# Editing a nanobody against a bacterial carrier domain

The surface this nanobody covers is a stretch of helix and its neighbouring loops on a bacterial carrier domain-containing protein. It mixes exposed hydrophobic side chains with serine and acidic residues. Nothing here has been assayed: the structures and all effects on binding are a model's predictions.

Target sequence: MTLDRNNLLNYFQKHMGLDTHEIDDETRLFSSGLLDSFSMVDLIFFIEENAKFRVKPTEVNLDNLDSIQRILNFTQARGE

Starting nanobody: DVQLVESGGGLVQPGGSLRLSCAASGDIIIFDDMGWYRQAPGKQRELVATIYRDGSTKYADSVKGRFTISRDNAKNTVYLQMNSLRPEDTAVYYCNAIRIDDGGSFLHYWGQGTLVTVSS

The predicted pose of the binder on its target:
Amino acid sequence: MTLDRNNLLNYFQKHMGLDTHEIDDETRLFSSGLLDSFSMVDLIFFIEENAKFRVKPTEVNLDNLDSIQRILNFTQARGE
Amino acid sequence: DVQLVESGGGLVQPGGSLRLSCAASGDIIIFDDMGWYRQAPGKQRELVATIYRDGSTKYADSVKGRFTISRDNAKNTVYLQMNSLRPEDTAVYYCNAIRIDDGGSFLHYWGQGTLVTVSS
Repeated sequence: MTLDRNNLLNYFQKHMGLDTHEIDDETRLFSSGLLDSFSMVDLIFFIEENAKFRVKPTEVNLDNLDSIQRILNFTQARGE
Repeated sequence: DVQLVESGGGLVQPGGSLRLSCAASGDIIIFDDMGWYRQAPGKQRELVATIYRDGSTKYADSVKGRFTISRDNAKNTVYLQMNSLRPEDTAVYYCNAIRIDDGGSFLHYWGQGTLVTVSS
């Protein structure tokens, strides 16, 4: 099962307490300080549970994960 | 390469205390953030406590007021003081440390875990 925008927003709201009314798909999540480094660790676990792939250590970075759009692009590219 | 090694787990009566330690072995690395996860049999792993480079801390609601995280940067070590222990605190406790490099990569390191059993 691939991640979609609604799954991801629900995850951020429920498990990280992020106010999803104040963010859009381009909002920087980690470099802005909205989410901390342990939130990235937990996000990786969430991605691996909800997709059929393992995230490589070299893929754990801001280029892939620092916004909703980046996360969606990353998971869609790996799901193919 | 770097390995995190936990110690201090064991069997304790409800209401008792334990102090967990986690020290890096191998190459010397200055970690940005450090923390503790735990996993009970048949349950999902949960983040218990975190301590950041600036010394600030966060705790899971289930442990607030009972657990205290601290770090000794000179020894590259993180500690978890666990007081007023309850049977539901029984789990394998895992140390986690994170280094954020200049390129925006989040390098994370895990220990092998130490078992804490709280039982009468």

Residues are numbered sequentially along each chain, not by an antibody scheme. Each step edits the nanobody and is judged against the incumbent, the best design so far.

1. What happens when framework-adjacent Thr50, in CDR2, goes to Met? The threonine rests against the target's Phe38. The edit is predicted to diminish binding sharply. No reliable bound structure emerges, so we can only guess that methionine is too long for the space beside the ring.

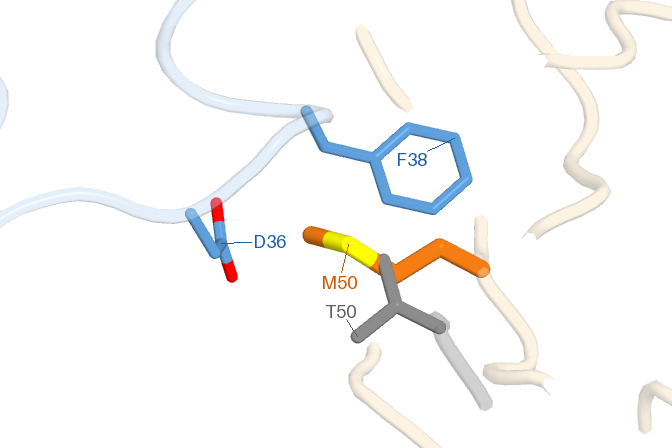
Thr50 to Met near the target's Asp36 and Phe38, with the old side chain gray, the new one orange and target residues blue. Each close-up shows one of several predicted models, with close polar atoms joined by dashes; the text goes by what most predictions agree on, which may be fewer bonds.

2. How does Asp33 to Ile fare in CDR1? The aspartate hydrogen-bonds to the target's Ser37 and lies against its Phe38. A large loss of binding is predicted, and the model cannot place the variant with confidence. Isoleucine has no polar group to offer the serine, which may be why.

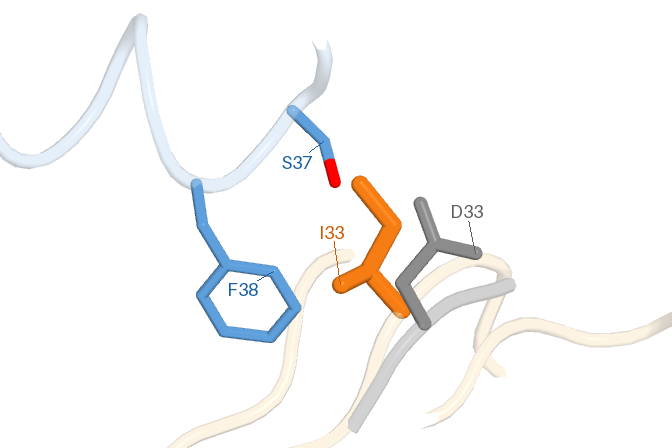
Asp33 to Ile, overlaid on the earlier design's pose, with the target's Ser37 and Phe38.

3. What does Phe106 to Tyr do in CDR3? The phenylalanine sits against the target's Ser37, Met40 and Leu62, while its backbone hydrogen-bonds to that of Val60. This edit is predicted to boost binding, and the variant becomes the incumbent. Tyrosine keeps the same contacts, so they do not explain the gain.

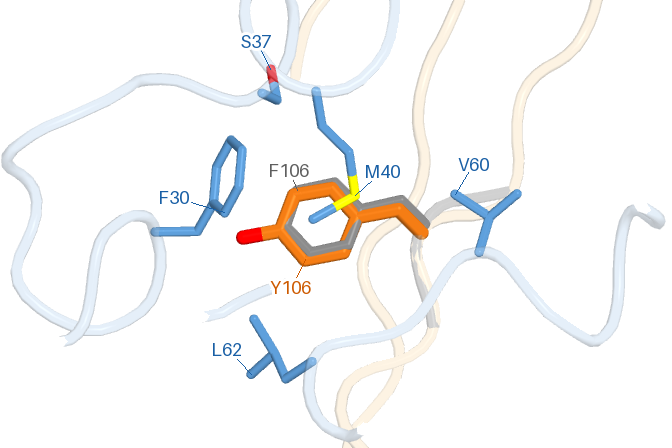
Phe106 to Tyr among the target's Phe30, Ser37, Met40, Val60 and Leu62.

4. What about Tyr52 to Glu, Ile98 to Met and Tyr106 to Ser together? Tyr52, in CDR2, hydrogen-bonds to the target's Asp36 and touches Phe38. Ile98, in CDR3, covers the target's Ser37, Phe38 and Val41, and Tyr106 holds the site just described. Predicted binding falls steeply, with no dependable pose. Losing aromatic rings and bringing an acid near Asp36 could both hurt, but the edits cannot be separated.

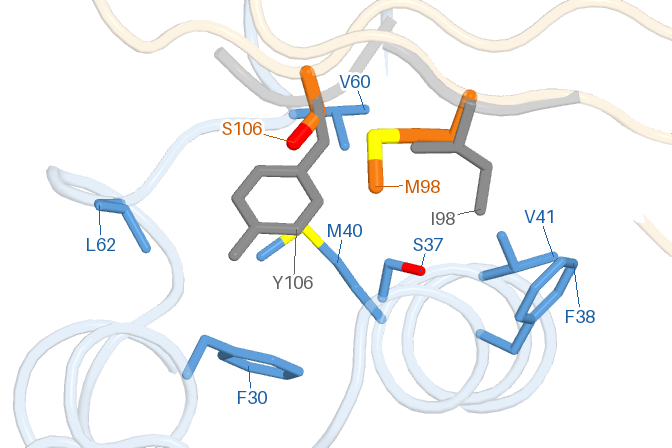
Tyr106 to Ser and Ile98 to Met, overlaid on the earlier pose, with target residues including Phe38, Met40, Val41 and Leu62.

5. How do Asp33 to Asn, Ser105 to Ala and His108 to Leu combine? Asp33 bonds to the target's Ser37; in CDR3, Ser105 grazes the target's Val60 and Asn61, and His108 leans on its Val41. The trio is predicted to diminish binding greatly. The bound arrangement is too uncertain to show which edit matters.

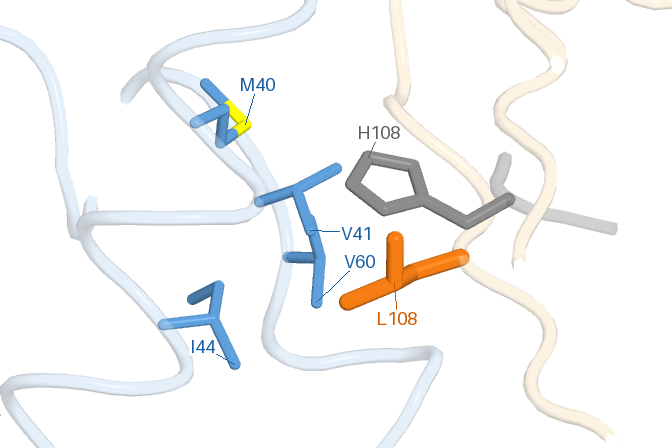
His108 to Leu beside the target's Met40, Val41, Ile44 and Val60.

6. Where does Tyr106 to Ile lead? The ring being replaced lies across the target's Ser37, Met40 and Leu62. The model predicts much weaker binding and settles on no trustworthy complex. Isoleucine is hydrophobic too, but its short, branched shape probably cannot stand in for a broad ring.

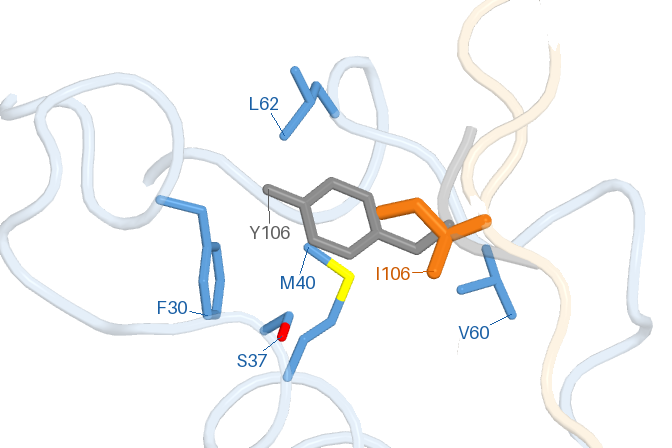
Tyr106 to Ile among the target's Phe30, Ser37, Met40, Val60 and Leu62.

7. What if Asp33, Ile98 and Tyr106 all go to Ser? All three touch the target's Ser37, and between them they reach its Phe38, Met40, Val41 and Leu62. This is predicted to diminish binding severely, and the pose is again uncertain. Small polar side chains would presumably leave much of that hydrophobic surface uncovered.

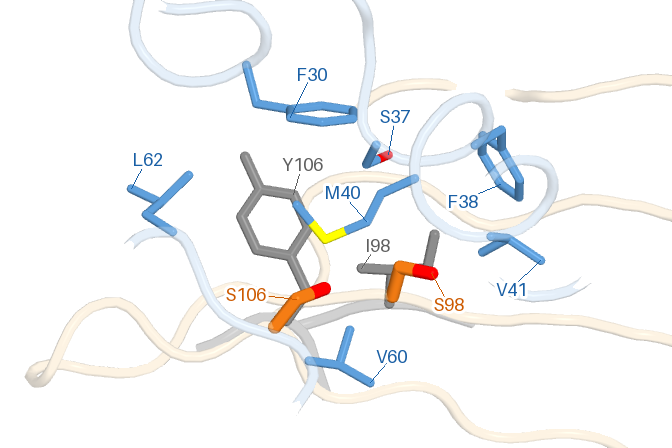
Tyr106 to Ser and Ile98 to Ser, overlaid on the earlier pose, with target residues including Ser37, Phe38, Met40 and Val41.

8. What comes of Asp33 to Ala, Asn96 to Met and Gly104 to Tyr? Asp33 bonds to the target's Ser37; in CDR3, Asn96 skims the target's Phe38 and Val41, and Gly104 shares a backbone hydrogen bond with its Leu62. The predicted loss is large. Met96 now presses on Phe38 and Val41, and Tyr104 adds hydrogen bonds to the target's Asn61 and Asp63. But the Ser37 bond disappears, Tyr52 leaves Phe38, and the nanobody's Trp110 leaves Val41. The new contacts seem not to repay those lost.

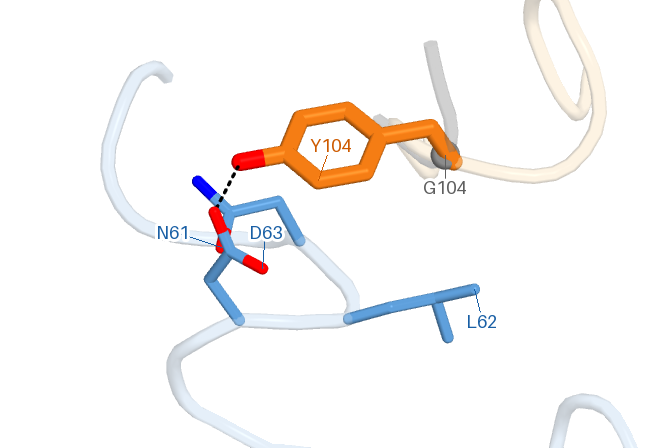
Gly104 to Tyr beside the target's Asn61, Leu62 and Asp63.

9. How does CDR3 respond to Asp102 to Ser, Ser105 to Asn and His108 to Ile? Asp102 has no lasting contact, Ser105 brushes the target's Val60 and Asn61, and His108 rests on its Val41. The set is predicted to boost binding greatly, and all three edits pass into the new incumbent. Each position keeps much the same contacts. Isoleucine may suit Val41 better, and shedding a negative charge may help against an acidic target, but no edit can be credited alone.

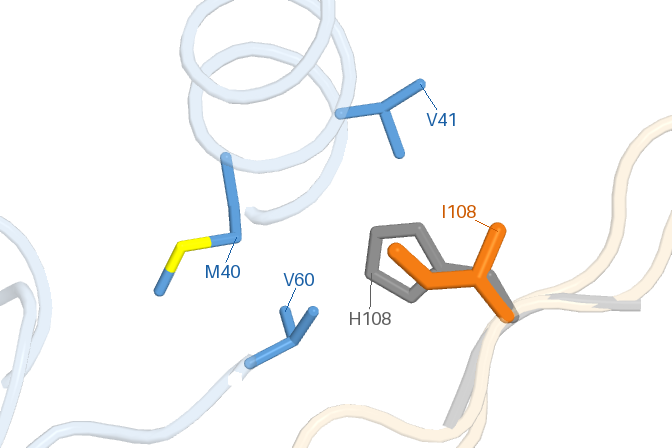
His108 to Ile beside the target's Met40, Val41 and Val60.

10. What is the effect of Asn96 to Lys? The asparagine only just reaches the target's Phe38 and Val41. The edit is predicted to diminish binding. Lysine makes fuller contact with both, but Tyr52 loses Phe38 and Trp110 loses Val41, just as when Met96 was present. A long side chain here appears to crowd out its neighbours.

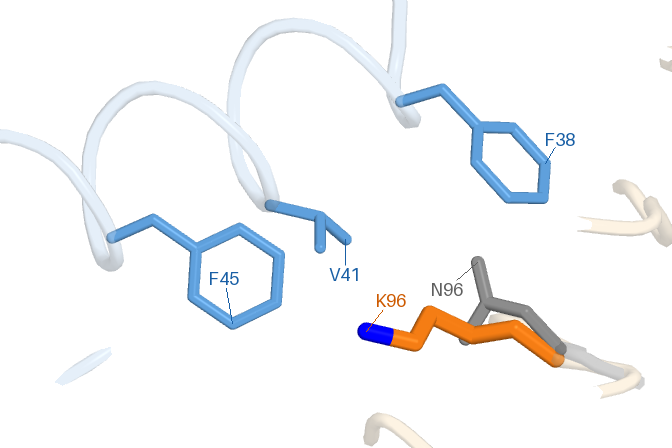
Asn96 to Lys near the target's Phe38, Val41 and Phe45.

11. How does Asp33 to Thr play out? The aspartate still bonds to the target's Ser37 and touches its Phe38. Predicted binding drops a long way. Threonine scarcely reaches Ser37, the nanobody's Tyr37 loses its hydrogen bond to the target's Asp42, and Ile98 comes off Phe38. Being polar is apparently not enough; aspartate's reach and charge may both matter.

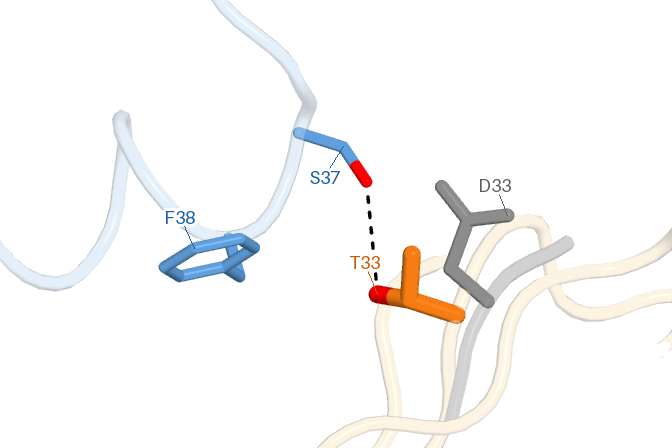
Asp33 to Thr with the target's Ser37 and Phe38.

12. And Asp33 to Gly? This removes the side chain that meets the target's Ser37 and Phe38. It is predicted to diminish binding, though less than threonine does. Glycine keeps only a faint touch on Phe38. Elsewhere, the nanobody's Lys58 forms a salt bridge with the target's Asp36, and Tyr37 and Tyr106 pick up the target's Phe45 and Val60, respectively. These gains may partly offset the missing Ser37 bond.

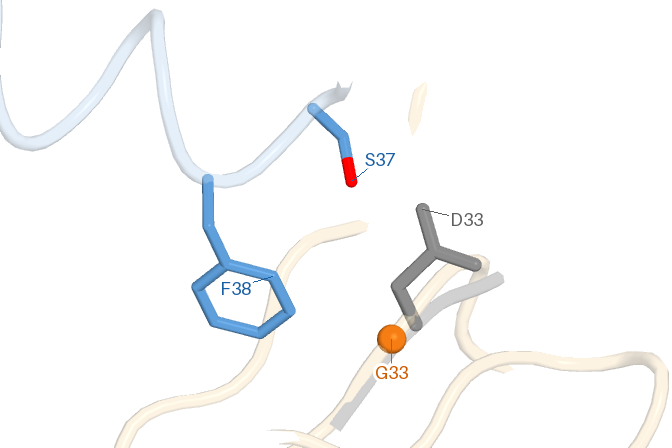
Asp33 to Gly with the target's Ser37 and Phe38.

13. What follows from Thr50 to Pro, Gly104 to Asn and Tyr106 to Ser? Thr50 touches the target's Phe38, Gly104 pairs with its Leu62 backbone, and Tyr106 covers its Ser37, Met40 and Leu62. The prediction is for far weaker binding. Pro50 still meets Phe38, but Asn104 touches Leu62 without the hydrogen bond, and Ser106 retains only the backbone bond to the target's Val60. The missing ring is a likely contributor, though it is not isolated here.

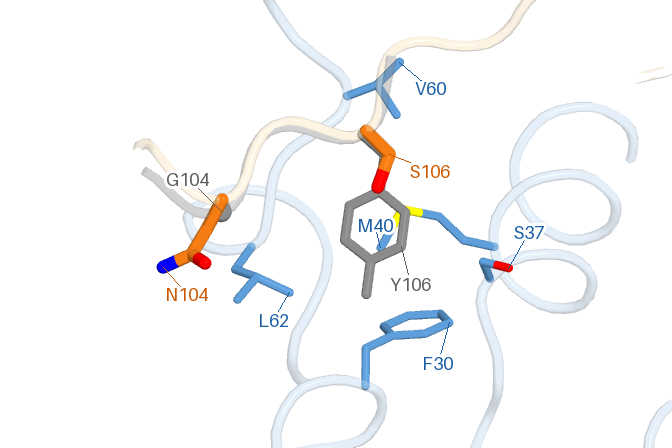
Tyr106 to Ser and Gly104 to Asn with the target's Phe30, Ser37, Met40, Val60 and Leu62.

14. What does Tyr106 to Ile do in the current incumbent? Tyrosine still spans the target's Ser37, Met40 and Leu62 and bonds to its Val60 backbone. Once more, the edit is predicted to diminish binding heavily. Isoleucine touches the target's Met40, Val60, Asn61 and Leu62, and Tyr37 gains Phe45, but positions 104 and 106 both lose their backbone hydrogen bonds. The ring may help hold CDR3 where those bonds can form.

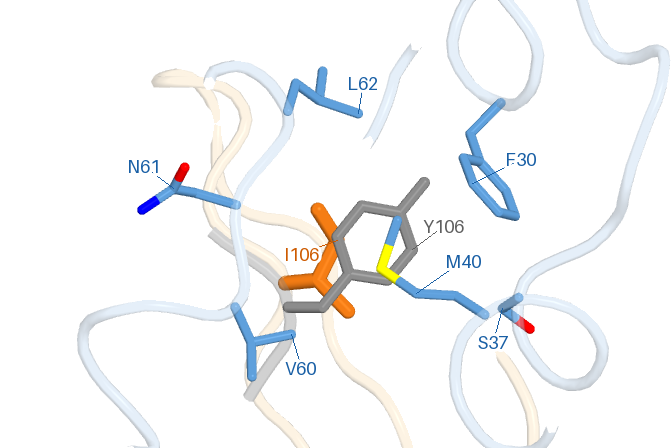
Tyr106 to Ile with the target's Phe30, Ser37, Met40, Val60, Asn61 and Leu62.

15. How does Thr50 to Tyr compare? The threonine's partner is the target's Phe38. Binding is predicted to weaken. Tyrosine touches the same ring and gains nothing else, so the contacts give no clear cause. Together with the methionine result, this suggests a compact side chain fits best.

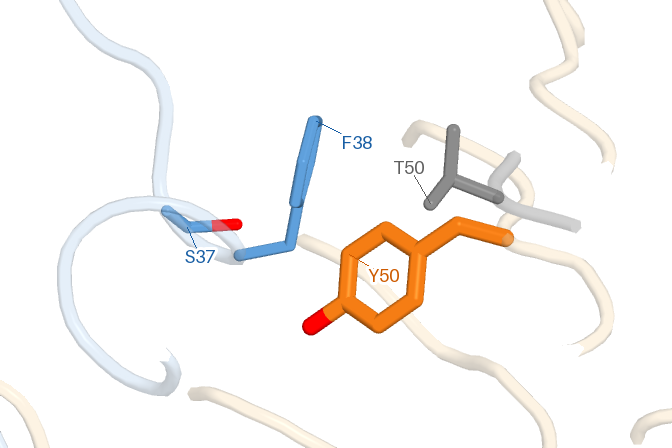
Thr50 to Tyr near the target's Ser37 and Phe38.

16. What does Gly104 to Arg bring? Glycine's contribution is its backbone bond to the target's Leu62. Predicted binding is essentially unchanged, and the incumbent stays. Arginine keeps that bond, lies against Leu62 and forms a salt bridge with the target's Asp63. Exposed salt bridges often add little, since water competes for both charges.

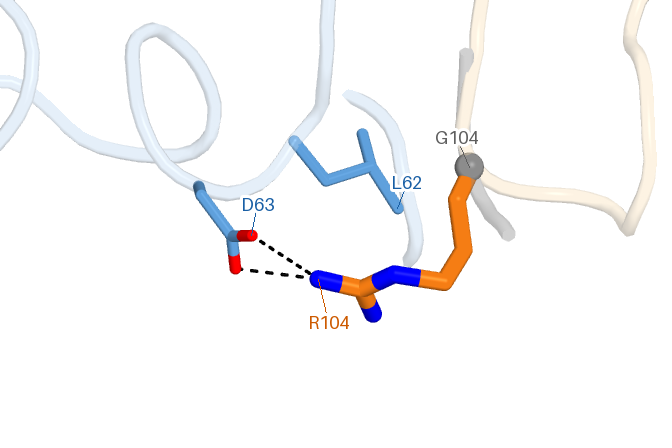
Gly104 to Arg beside the target's Leu62 and Asp63.

17. What happens with Ile100 to Ser? This CDR3 isoleucine makes only glancing contact with the target's Ser37. The edit is predicted to diminish binding. Serine has no persistent contact, but so small a change hardly explains the result; isoleucine may also support the loop's shape.

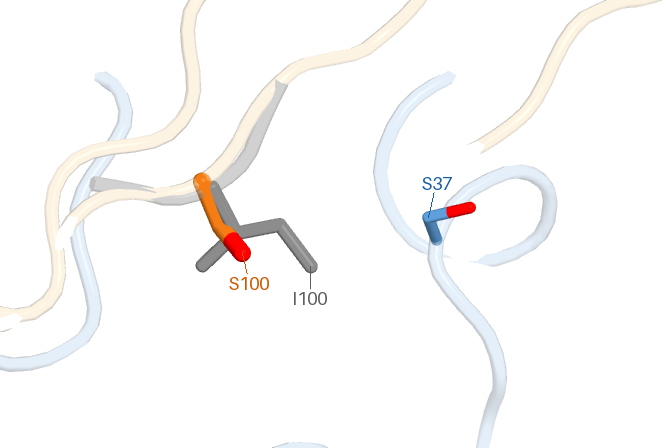
Ile100 to Ser near the target's Ser37.

18. Where does Asn105 to Tyr leave things? The asparagine lightly touches the target's Val60 and Asn61. Binding is predicted to stay about level, so the edit is not kept. Tyrosine settles against the target's Thr58 and Asn61, but this patch at the rim seems to offer little reward.

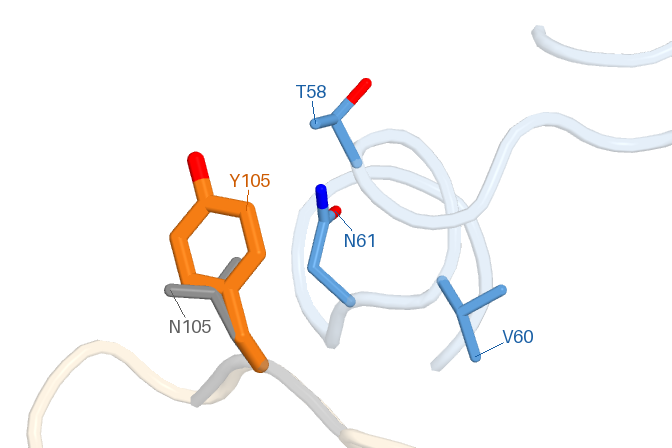
Asn105 to Tyr beside the target's Thr58, Val60 and Asn61.

19. What results from Met34 to Ile, Gly104 to Asp and Tyr106 to Phe? Met34, in CDR1, grazes the target's Phe38, Gly104 bonds to its Leu62, and Tyr106 covers its Ser37, Met40 and Leu62. The combination is predicted to diminish binding. Those contacts survive, Asp104 adds packing against Leu62, and Asn105 gains a hydrogen bond to the target's Asn61. Undoing step 3 may cost something, as may an acid near the target's Asp63, but neither is tested alone here.

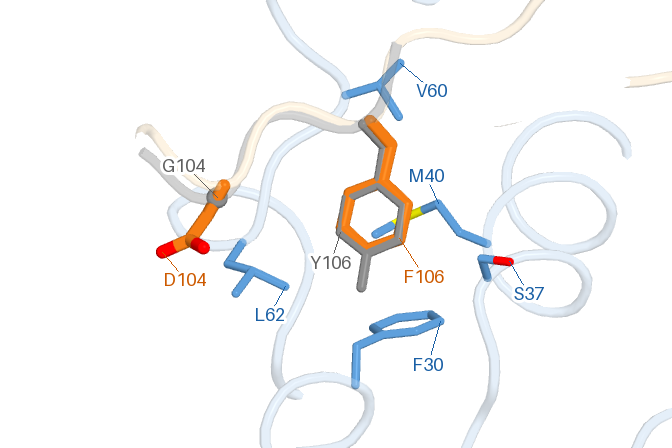
Tyr106 to Phe and Gly104 to Asp with the target's Phe30, Ser37, Met40, Val60 and Leu62.

The best design overall is the incumbent from step 9, carrying Asp102 to Ser, Ser105 to Asn, Phe106 to Tyr and His108 to Ile. Its interface is modelled with confidence, and it is predicted to bind far better than the starting nanobody.

Final nanobody: DVQLVESGGGLVQPGGSLRLSCAASGDIIIFDDMGWYRQAPGKQRELVATIYRDGSTKYADSVKGRFTISRDNAKNTVYLQMNSLRPEDTAVYYCNAIRIDSGGNYLIYWGQGTLVTVSS

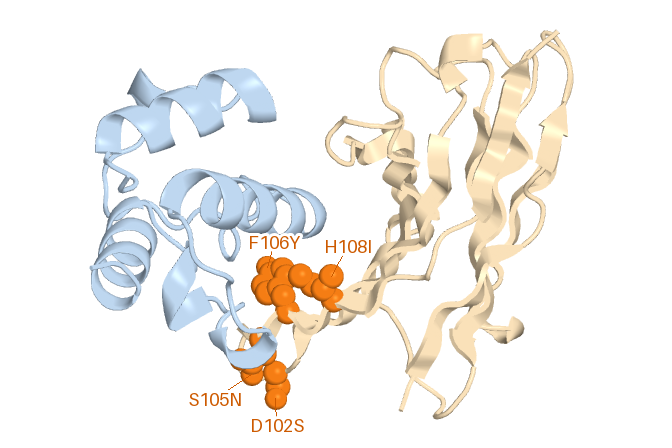
The whole final complex, with the target pale blue, the nanobody pale orange and side chains that differ from the start as orange spheres.

On this target, the predictions favor close cover of the hydrophobic helix face. The target's Phe38 is surrounded by the nanobody's Leu47, Tyr52, Ile98 and a compact Thr50. Its Val41 meets Ile98, Ile108, Tyr37 and Trp110, and its Phe45 meets the framework's Arg45 and Trp110. Position 106 does best with an aromatic ring, preferably tyrosine, over the target's Ser37, Met40 and Leu62.

The favored designs also keep their polar anchors: Asp33 to the target's Ser37, Tyr52 to its Asp36, Tyr37 to its Asp42, and the backbones of 104 and 106 to its Leu62 and Val60. The predictions argue against replacing Asp33, lengthening the side chains at 50 or 96, removing the ring at 106, or trading Ile100 for serine. Positions 104 and 105 accept arginine and tyrosine, respectively, but their extra contacts bring no predicted gain.